Biochemist: The target is a bacterial BrnT family toxin: MVKTLKIDRIIWDEWNVEHVARHGVVPHEVVEILHGEHVVKESYRERLKVVGETRSGRILAIAIHEDSENEYYVITARDADLGERGDYLREKEGQYEKE

The starting binder is an antibody Fv, with its heavy chain (HC) and light chain (LC) each numbered sequentially: VH: EVQLVQSGAEVKKPGASVKVSCKASGYTFTKSYIHWVRQAPGQGLEWMGRINASSGNTNYAQKFQGRVTMTRDTSISTAYMELSRLRSDDTAVYYCARNQLRYWGQGTLVTVSS VL: QSVLTQPPSVSEAPRQRVTISCSGSSSFIEDALIHWYQQLPGKAPKLLIYYNKRRPAGVSDRFSGSKSGTSASLAISGLQSEDEADYYCAADDEETDSWVFGGGTKLTVL

Structure prediction before any mutation:
Amino acid sequence: MVKTLKIDRIIWDEWNVEHVARHGVVPHEVVEILHGEHVVKESYRERLKVVGETRSGRILAIAIHEDSENEYYVITARDADLGERGDYLREKEGQYEKE
Amino acid sequence: EVQLVQSGAEVKKPGASVKVSCKASGYTFTKSYIHWVRQAPGQGLEWMGRINASSGNTNYAQKFQGRVTMTRDTSISTAYMELSRLRSDDTAVYYCARNQLRYWGQGTLVTVSS
Amino acid sequence: QSVLTQPPSVSEAPRQRVTISCSGSSSFIEDALIHWYQQLPGKAPKLLIYYNKRRPAGVSDRFSGSKSGTSASLAISGLQSEDEADYYCAADDEETDSWVFGGGTKLTVL
Repeated sequence: MVKTLKIDRIIWDEWNVEHVARHGVVPHEVVEILHGEHVVKESYRERLKVVGETRSGRILAIAIHEDSENEYYVITARDADLGERGDYLREKEGQYEKE
Repeated sequence: EVQLVQSGAEVKKPGASVKVSCKASGYTFTKSYIHWVRQAPGQGLEWMGRINASSGNTNYAQKFQGRVTMTRDTSISTAYMELSRLRSDDTAVYYCARNQLRYWGQGTLVTVSS
Repeated sequence: QSVLTQPPSVSEAPRQRVTISCSGSSSFIEDALIHWYQQLPGKAPKLLIYYNKRRPAGVSDRFSGSKSGTSASLAISGLQSEDEADYYCAADDEETDSWVFGGGTKLTVL
């Protein structure tokens, strides 16, 4: 289900920058998705999974936690798997059809 | 202000069950998990499990599988932990906690004595 | 299940600095987000540090966290008598889908 997150701050530190870099992801790609069009799903372990598309067309799966109201810590980010990618594209098409 | 207020102390005999409640306020109850952690006298902290307040889905530590049941009632923003077939070594303070163990209740002493 | 190991006790003089270690396998520590709790006698645990080094609002900057190699550390500077407490590290273990606590460290301020 597509949702708009209210985000006042995206929290980066040296650990999570390096952690996402292990998957070839840089912070600006995560920022593009979190502030852009995305699908939000609650996952277990008290995290939100966000799947979205960068301006270059790369589809990522991002795990975040709301650290304080509207401030989110990025736990990890990687290329979306086939299921995540398929779910995102179907939700995106459904959203356009309703407009 | 987030608050987790637990039920009062209990004294039980071996073989009995105990059910501890944890009433939450100051946040949207269904957006967070409730965890249960216990501490025997003079010992460290021991994670027992967690419940997703929205779905009711649970994860239990292996040590407690088969003896612990965690539930919640979303209409009163309350989580419950029930531990069955009590033994004397189940004597402990039982805590509820939320939001990746960031906020803790005051603890509930459960004493199991013959 | 992964294990977090802490020294059973540490001590240091007032106004000095002490560190408390939290050790585990390198594969676990490297990927874990380590949290630290203070437990004063007779009280519930209180979060001091989460996500390795972040401090919640209201926690003094005398408390700091770090992580390197197979170990995470809590440092307490400017030691005060009210810092005498038990300190626990913890992490959410992805492999076992459970939380694990270190055994705890009793801090004495001499």

Where does it sit?

Structural biologist: Across a strongly charged surface. The HC meets target Tyr44 and Glu46, the LC reaches target Trp15, Arg22 and Arg45, and both chains contact the strand carrying target His65 and Asp67. All the structures and binding effects we discuss are computed predictions, and none is measured.

Biochemist: With that design as the baseline, what does LC Y50H do in the first round?

Structural biologist: Predicted binding is reduced. LC Tyr50, a framework residue, lies against target Asp67 and hydrogen-bonds to it. Histidine only grazes that aspartate, probably because it lacks tyrosine's reach.

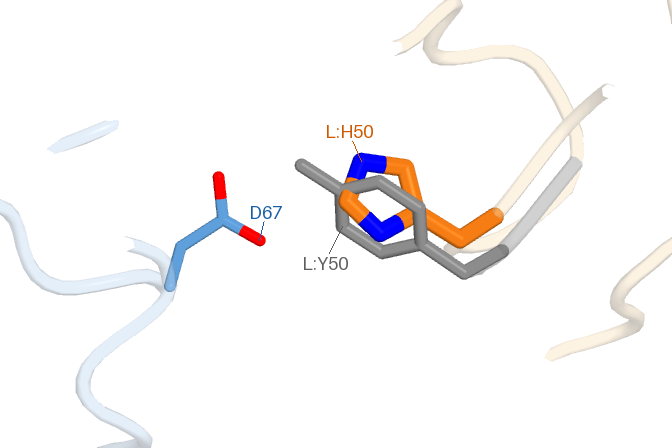
LC Y50H near target Asp67, with the old side chain gray, the new one orange and the target blue. Here and below, any dashes link polar atoms that lie close in one sampled model; the text goes by what most predictions agree on, which may be fewer bonds.

Biochemist: What about HC H35N with LC D92G?

Structural biologist: The pair underperforms in silico. HC Asn35 keeps the hydrogen bond to target Glu46 but loses histidine's packing. LC Gly92 gives up the aspartate's salt bridge and backbone hydrogen bond to target Arg45. Either loss could be responsible.

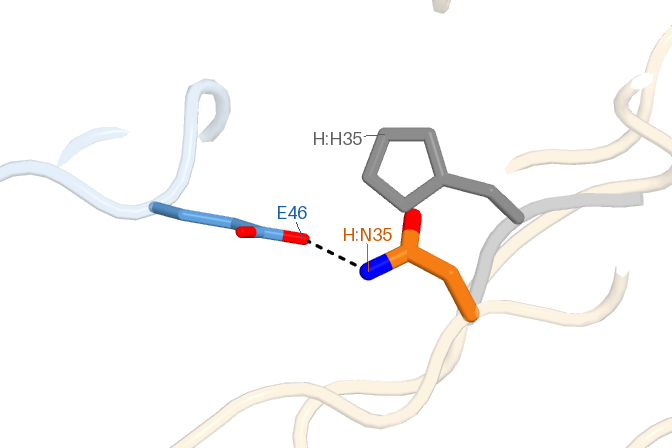
HC H35N beside target Glu46.

Biochemist: And HC Y33W/N57D?

Structural biologist: Predicted affinity rises, and this becomes the baseline. HC Trp33, in CDR-H1, rests against target Tyr44 and Glu46 as tyrosine did. The backbone hydrogen bond to Glu46 goes, but both the tryptophan and HC Asn52 now hydrogen-bond to target Glu42. HC position 57 makes no lasting contact either way, so the larger ring is the likelier contributor, though this round doesn't isolate it.

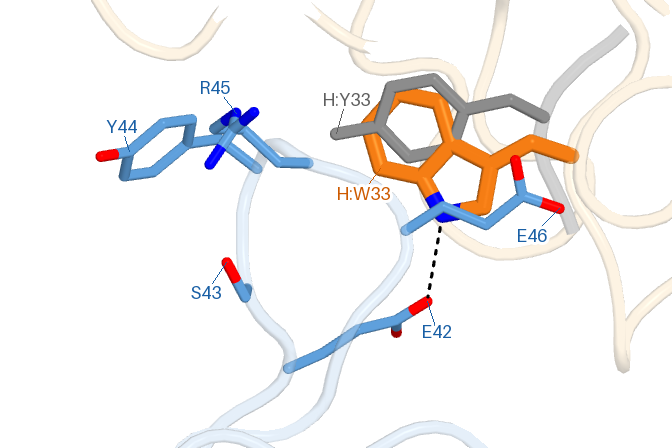
HC Y33W with target Glu42, Tyr44 and Glu46.

Biochemist: How does LC D31S/D97S compare with that?

Structural biologist: It scores far below the baseline. LC Asp31 touches target His19 and pairs with Arg22, while LC Asp97 touches target Tyr44 and pairs with Arg45. The short, neutral serines sustain neither salt bridge, and LC Leu33 also leaves target Ile75. Removing negative charge opposite both arginines plausibly explains the drop.

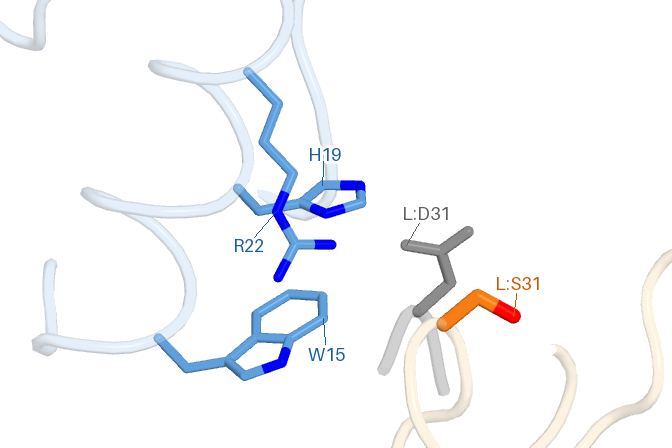
LC D31S with target Trp15, His19 and Arg22.

Biochemist: What happens with LC N52V/R54Y?

Structural biologist: It is strongly disfavored by the calculation. In the baseline, LC Asn52 just brushes target Trp15, and LC Arg54 leans on target Tyr73 despite the like charge of target Arg9 nearby. The variant can't be placed reliably on the toxin, so there are no new contacts to interpret.

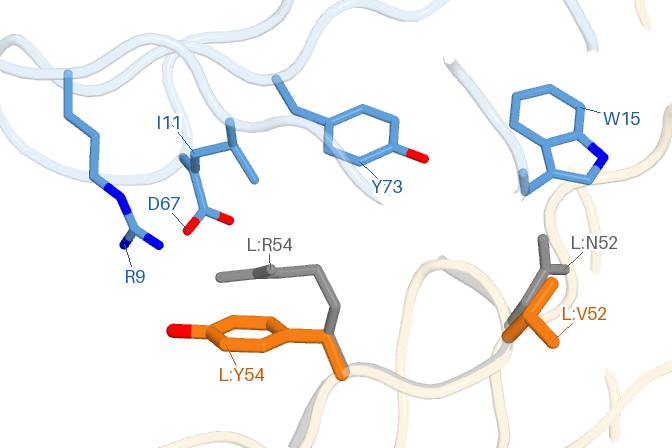
LC N52V/R54Y laid onto the earlier design's pose, with target Arg9, Ile11, Trp15, Asp67 and Tyr73.

Biochemist: And HC A53P with LC A32S?

Structural biologist: Predicted binding is improved, and both substitutions join the baseline. The contacts don't explain it. HC position 53 has no stable contact before or after, LC position 32 stays at the fringe of target Trp15, and some contacts elsewhere disappear, including that of LC Asp31 with target His19. Proline might stiffen CDR-H2, but that is conjecture.

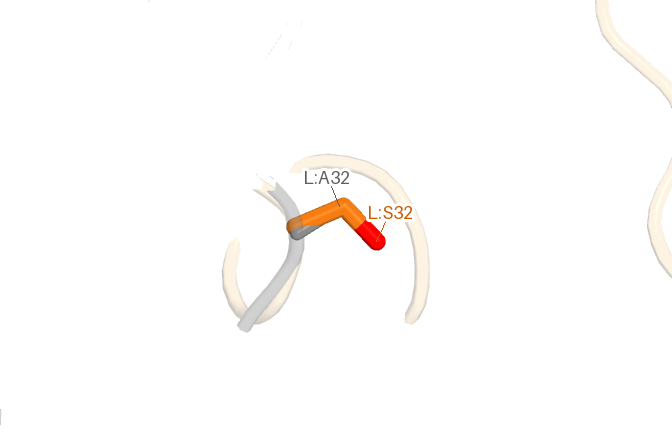
LC A32S, with no target residue close enough to draw.

Biochemist: What does HC R102Y with LC R54G give?

Structural biologist: Predicted affinity falls sharply. HC Arg102 in CDR-H3 forms a salt bridge with target Asp67, which neutral tyrosine cannot reproduce. Glycine should relieve any repulsion between LC Arg54 and target Arg9, yet no dependable model of the complex emerges, and I can't divide the cost between the substitutions.

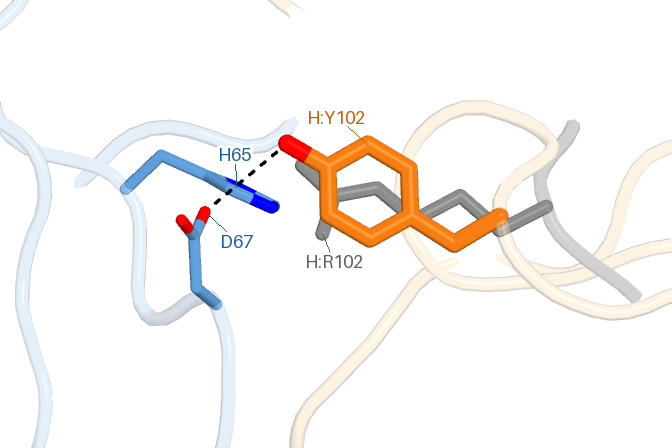
HC R102Y with target His65 and Asp67.

Biochemist: How about HC R50K with LC Y51L?

Structural biologist: It underperforms by a wide margin in silico. HC Arg50 lies along target Arg45 and forms a salt bridge with target Glu46, whereas lysine hardly engages the toxin despite its equal charge. LC Leu51 keeps tyrosine's contact with target Tyr73. Elsewhere, HC Asn52 loses target Glu42, and HC Asn99 and Gln100 lose target His65, suggesting a broader disturbance.

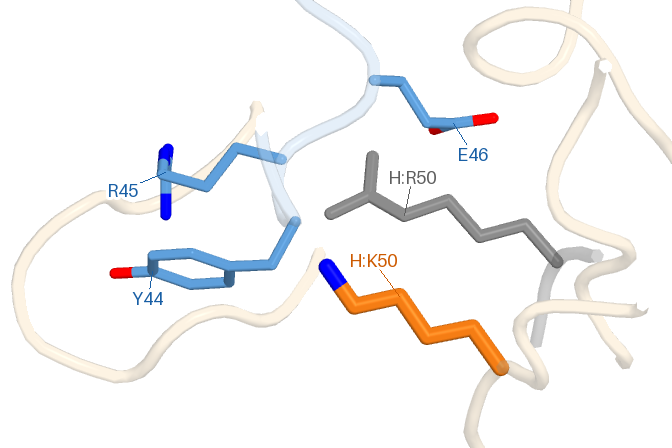
HC R50K with target Tyr44, Arg45 and Glu46.

Biochemist: And HC Q100N with LC E94D, which shortens both side chains?

Structural biologist: That scores below the baseline. HC Asn100 gains a hydrogen bond to target His65 but loses glutamine's packing against target Glu46. LC Asp94 retains the salt bridge to target Arg47 and adds another to Arg45. With these polar gains, the contacts offer no clear explanation.

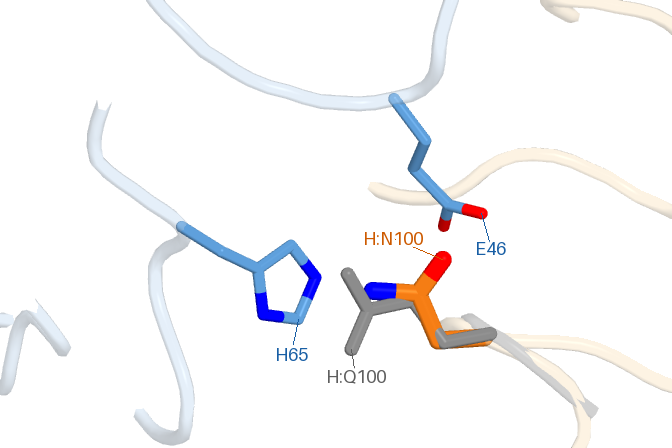
HC Q100N with target Glu46 and His65.

Biochemist: What does HC W33V do alone?

Structural biologist: Predicted binding is reduced. Valine still contacts target Glu46 and adds a backbone hydrogen bond there, but it doesn't reach target Tyr44. The bond from HC Asn52 to target Glu42 also goes. The broad indole ring may both cover this loop and support neighboring contacts.

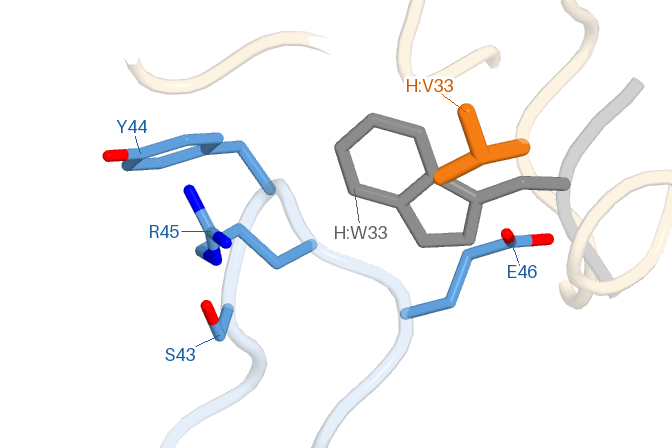
HC W33V beside target Ser43 through Glu46.

Biochemist: And LC E94T?

Structural biologist: Predicted binding is essentially unchanged, so the baseline stays. The salt bridge from LC Glu94 to target Arg47 gives way to glancing contacts with target Arg45 and Arg47. That bridge seems dispensable, as charge pairs can be when water competes for them.

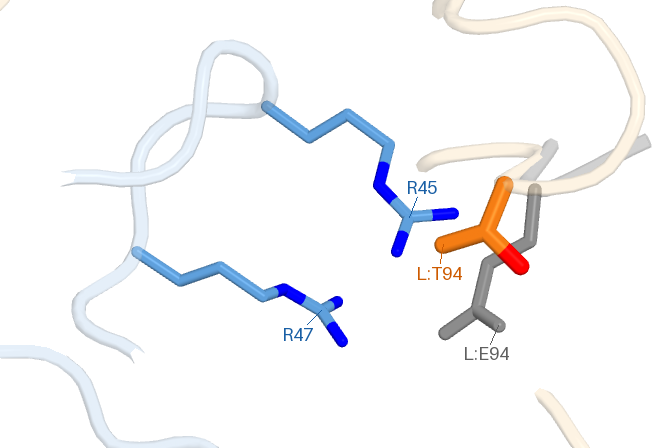
LC E94T with target Arg45 and Arg47.

Biochemist: What about HC R50Y/R102H?

Structural biologist: The calculation heavily disfavors it. Neither new residue holds a contact with the toxin, so the salt bridges from HC Arg50 to target Glu46 and from HC Arg102 to target Asp67 vanish. Added backbone hydrogen bonds to Glu46 apparently can't replace long, positive side chains facing these acids.

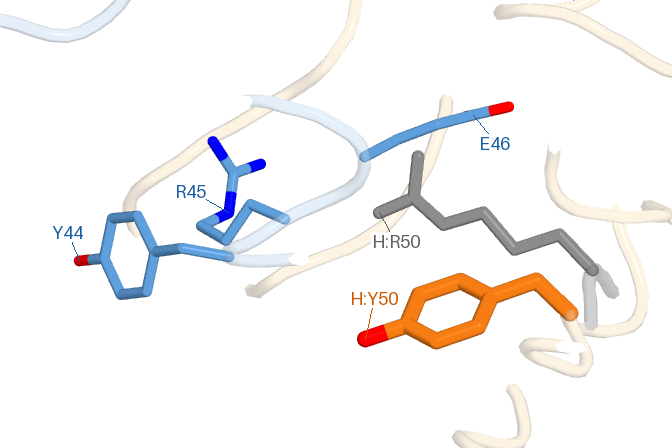
HC R50Y with target Tyr44, Arg45 and Glu46.

Biochemist: How does HC W33R fare?

Structural biologist: Predicted affinity falls steeply. Arginine preserves the packing against target Tyr44 and Glu46 and even hydrogen-bonds to the backbone of target Ser43. However, HC Asn52 loses target Glu42, HC Arg50 stops resting on target Arg45, and LC Lys53 loses its salt bridge to target Glu14. Extra positive charge may unsettle an already arginine-rich area. Simply reaching Tyr44 doesn't seem sufficient.

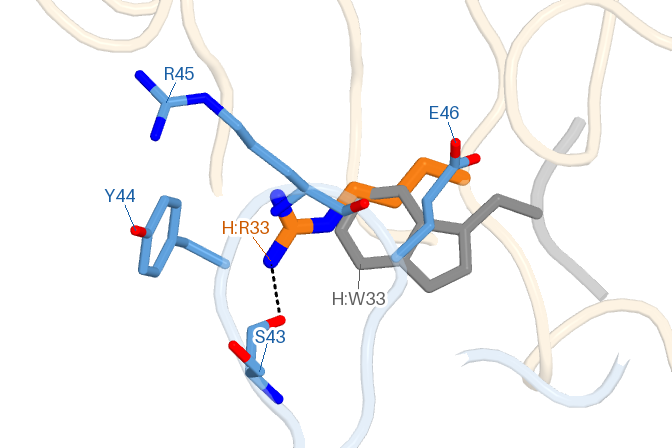
HC W33R beside target Ser43 through Glu46.

Biochemist: And HC W33L/R50K?

Structural biologist: It underperforms the baseline in silico. Leucine contacts target Arg45 and Glu46 but misses Tyr44, lysine drops the salt bridge to Glu46, and HC Asn52 again lets go of target Glu42. Both substitutions may contribute.

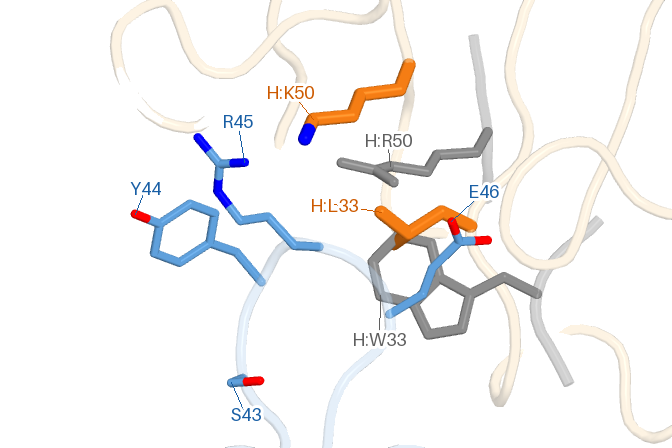
HC W33L/R50K beside target Ser43 through Glu46.

Biochemist: What about HC W33D?

Structural biologist: It is disfavored by the calculation. Aspartate makes a backbone hydrogen bond to target Glu46 but puts a negative charge beside that acid, which is probably repulsive. Target Tyr44 loses its packing with both this position and LC Asp97, and the bond from HC Asn52 to target Glu42 is missing here too.

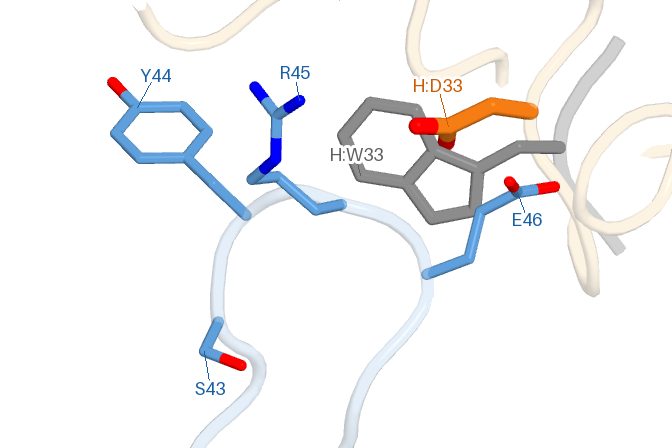
HC W33D beside target Ser43 through Glu46.

Biochemist: What does LC D97K do?

Structural biologist: Predicted affinity falls. Lysine keeps the contact with target Tyr44 but cannot form aspartate's salt bridge to target Arg45. LC Glu94 picks up that arginine, apparently without compensating, which suggests that negative charge is useful at position 97 in particular.

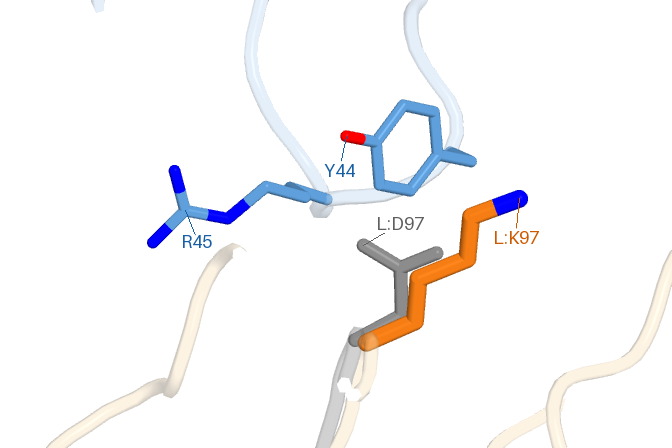
LC D97K with target Tyr44 and Arg45.

Biochemist: And LC D31G?

Structural biologist: It scores about level with the baseline, which is retained. Glycine loses the salt bridge to target Arg22 and only skims target Trp15 and His19. That points toward position 97 as the larger problem in LC D31S/D97S, although both the replacement residue and the baseline differ between these rounds.

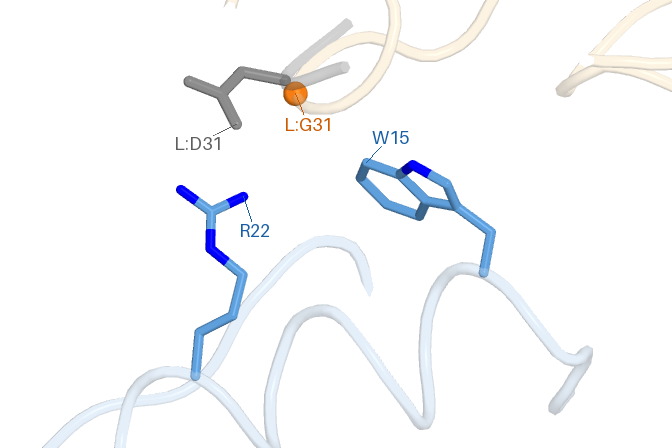
LC D31G with target Trp15 and Arg22.

Biochemist: How about HC Q100E?

Structural biologist: It outperforms the baseline in silico and is carried forward. Glutamate keeps glutamine's backbone hydrogen bond to target Glu46 and its contact with target His65, while the packing against Glu46 is lost. It gains no contact that explains the result. Since the shorter asparagine also loses that packing, charge at glutamine's length may be what helps, perhaps through attraction to His65.

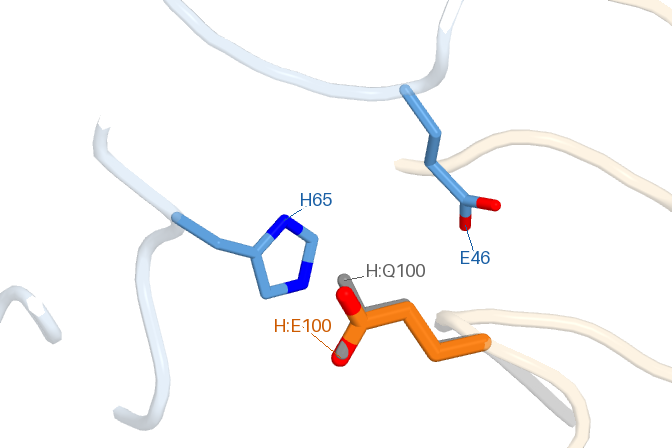
HC Q100E with target Glu46 and His65.

Biochemist: Which design is best overall?

Structural biologist: The one carrying HC Y33W/A53P/N57D/Q100E and LC A32S. Its predicted binding is greatly improved over the start, and its interface is modelled with confidence.

Its sequence is: VH: EVQLVQSGAEVKKPGASVKVSCKASGYTFTKSWIHWVRQAPGQGLEWMGRINPSSGDTNYAQKFQGRVTMTRDTSISTAYMELSRLRSDDTAVYYCARNELRYWGQGTLVTVSS VL: QSVLTQPPSVSEAPRQRVTISCSGSSSFIEDSLIHWYQQLPGKAPKLLIYYNKRRPAGVSDRFSGSKSGTSASLAISGLQSEDEADYYCAADDEETDSWVFGGGTKLTVL

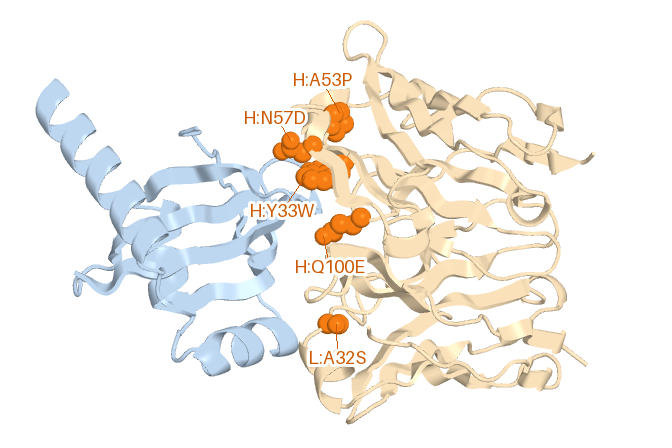
The whole final complex, with the target pale blue, the binder pale orange and side chains that differ from the start as orange spheres.

Biochemist: So what does this target want from a binder?

Structural biologist: Around target Tyr44 and Glu46, the predictions favor a large aromatic residue, tryptophan, at HC 33, accompanied by the hydrogen bond from HC Asn52 to target Glu42. They favor glutamate at HC 100 beside target His65, an acid at LC 97 facing target Arg45, and tyrosine at LC 50 against target Asp67.

They also support keeping HC Arg50 by the target's Arg45 loop and HC Arg102 opposite target Asp67, along with HC His35 and LC Tyr51, Arg54 and Asp92, though that evidence comes only from paired substitutions. The salt bridges from LC 31 and LC 94 each appear expendable. The changes to avoid are aliphatic or charged residues at HC 33, a positive charge at LC 97, and side chains that no longer reach target Asp67.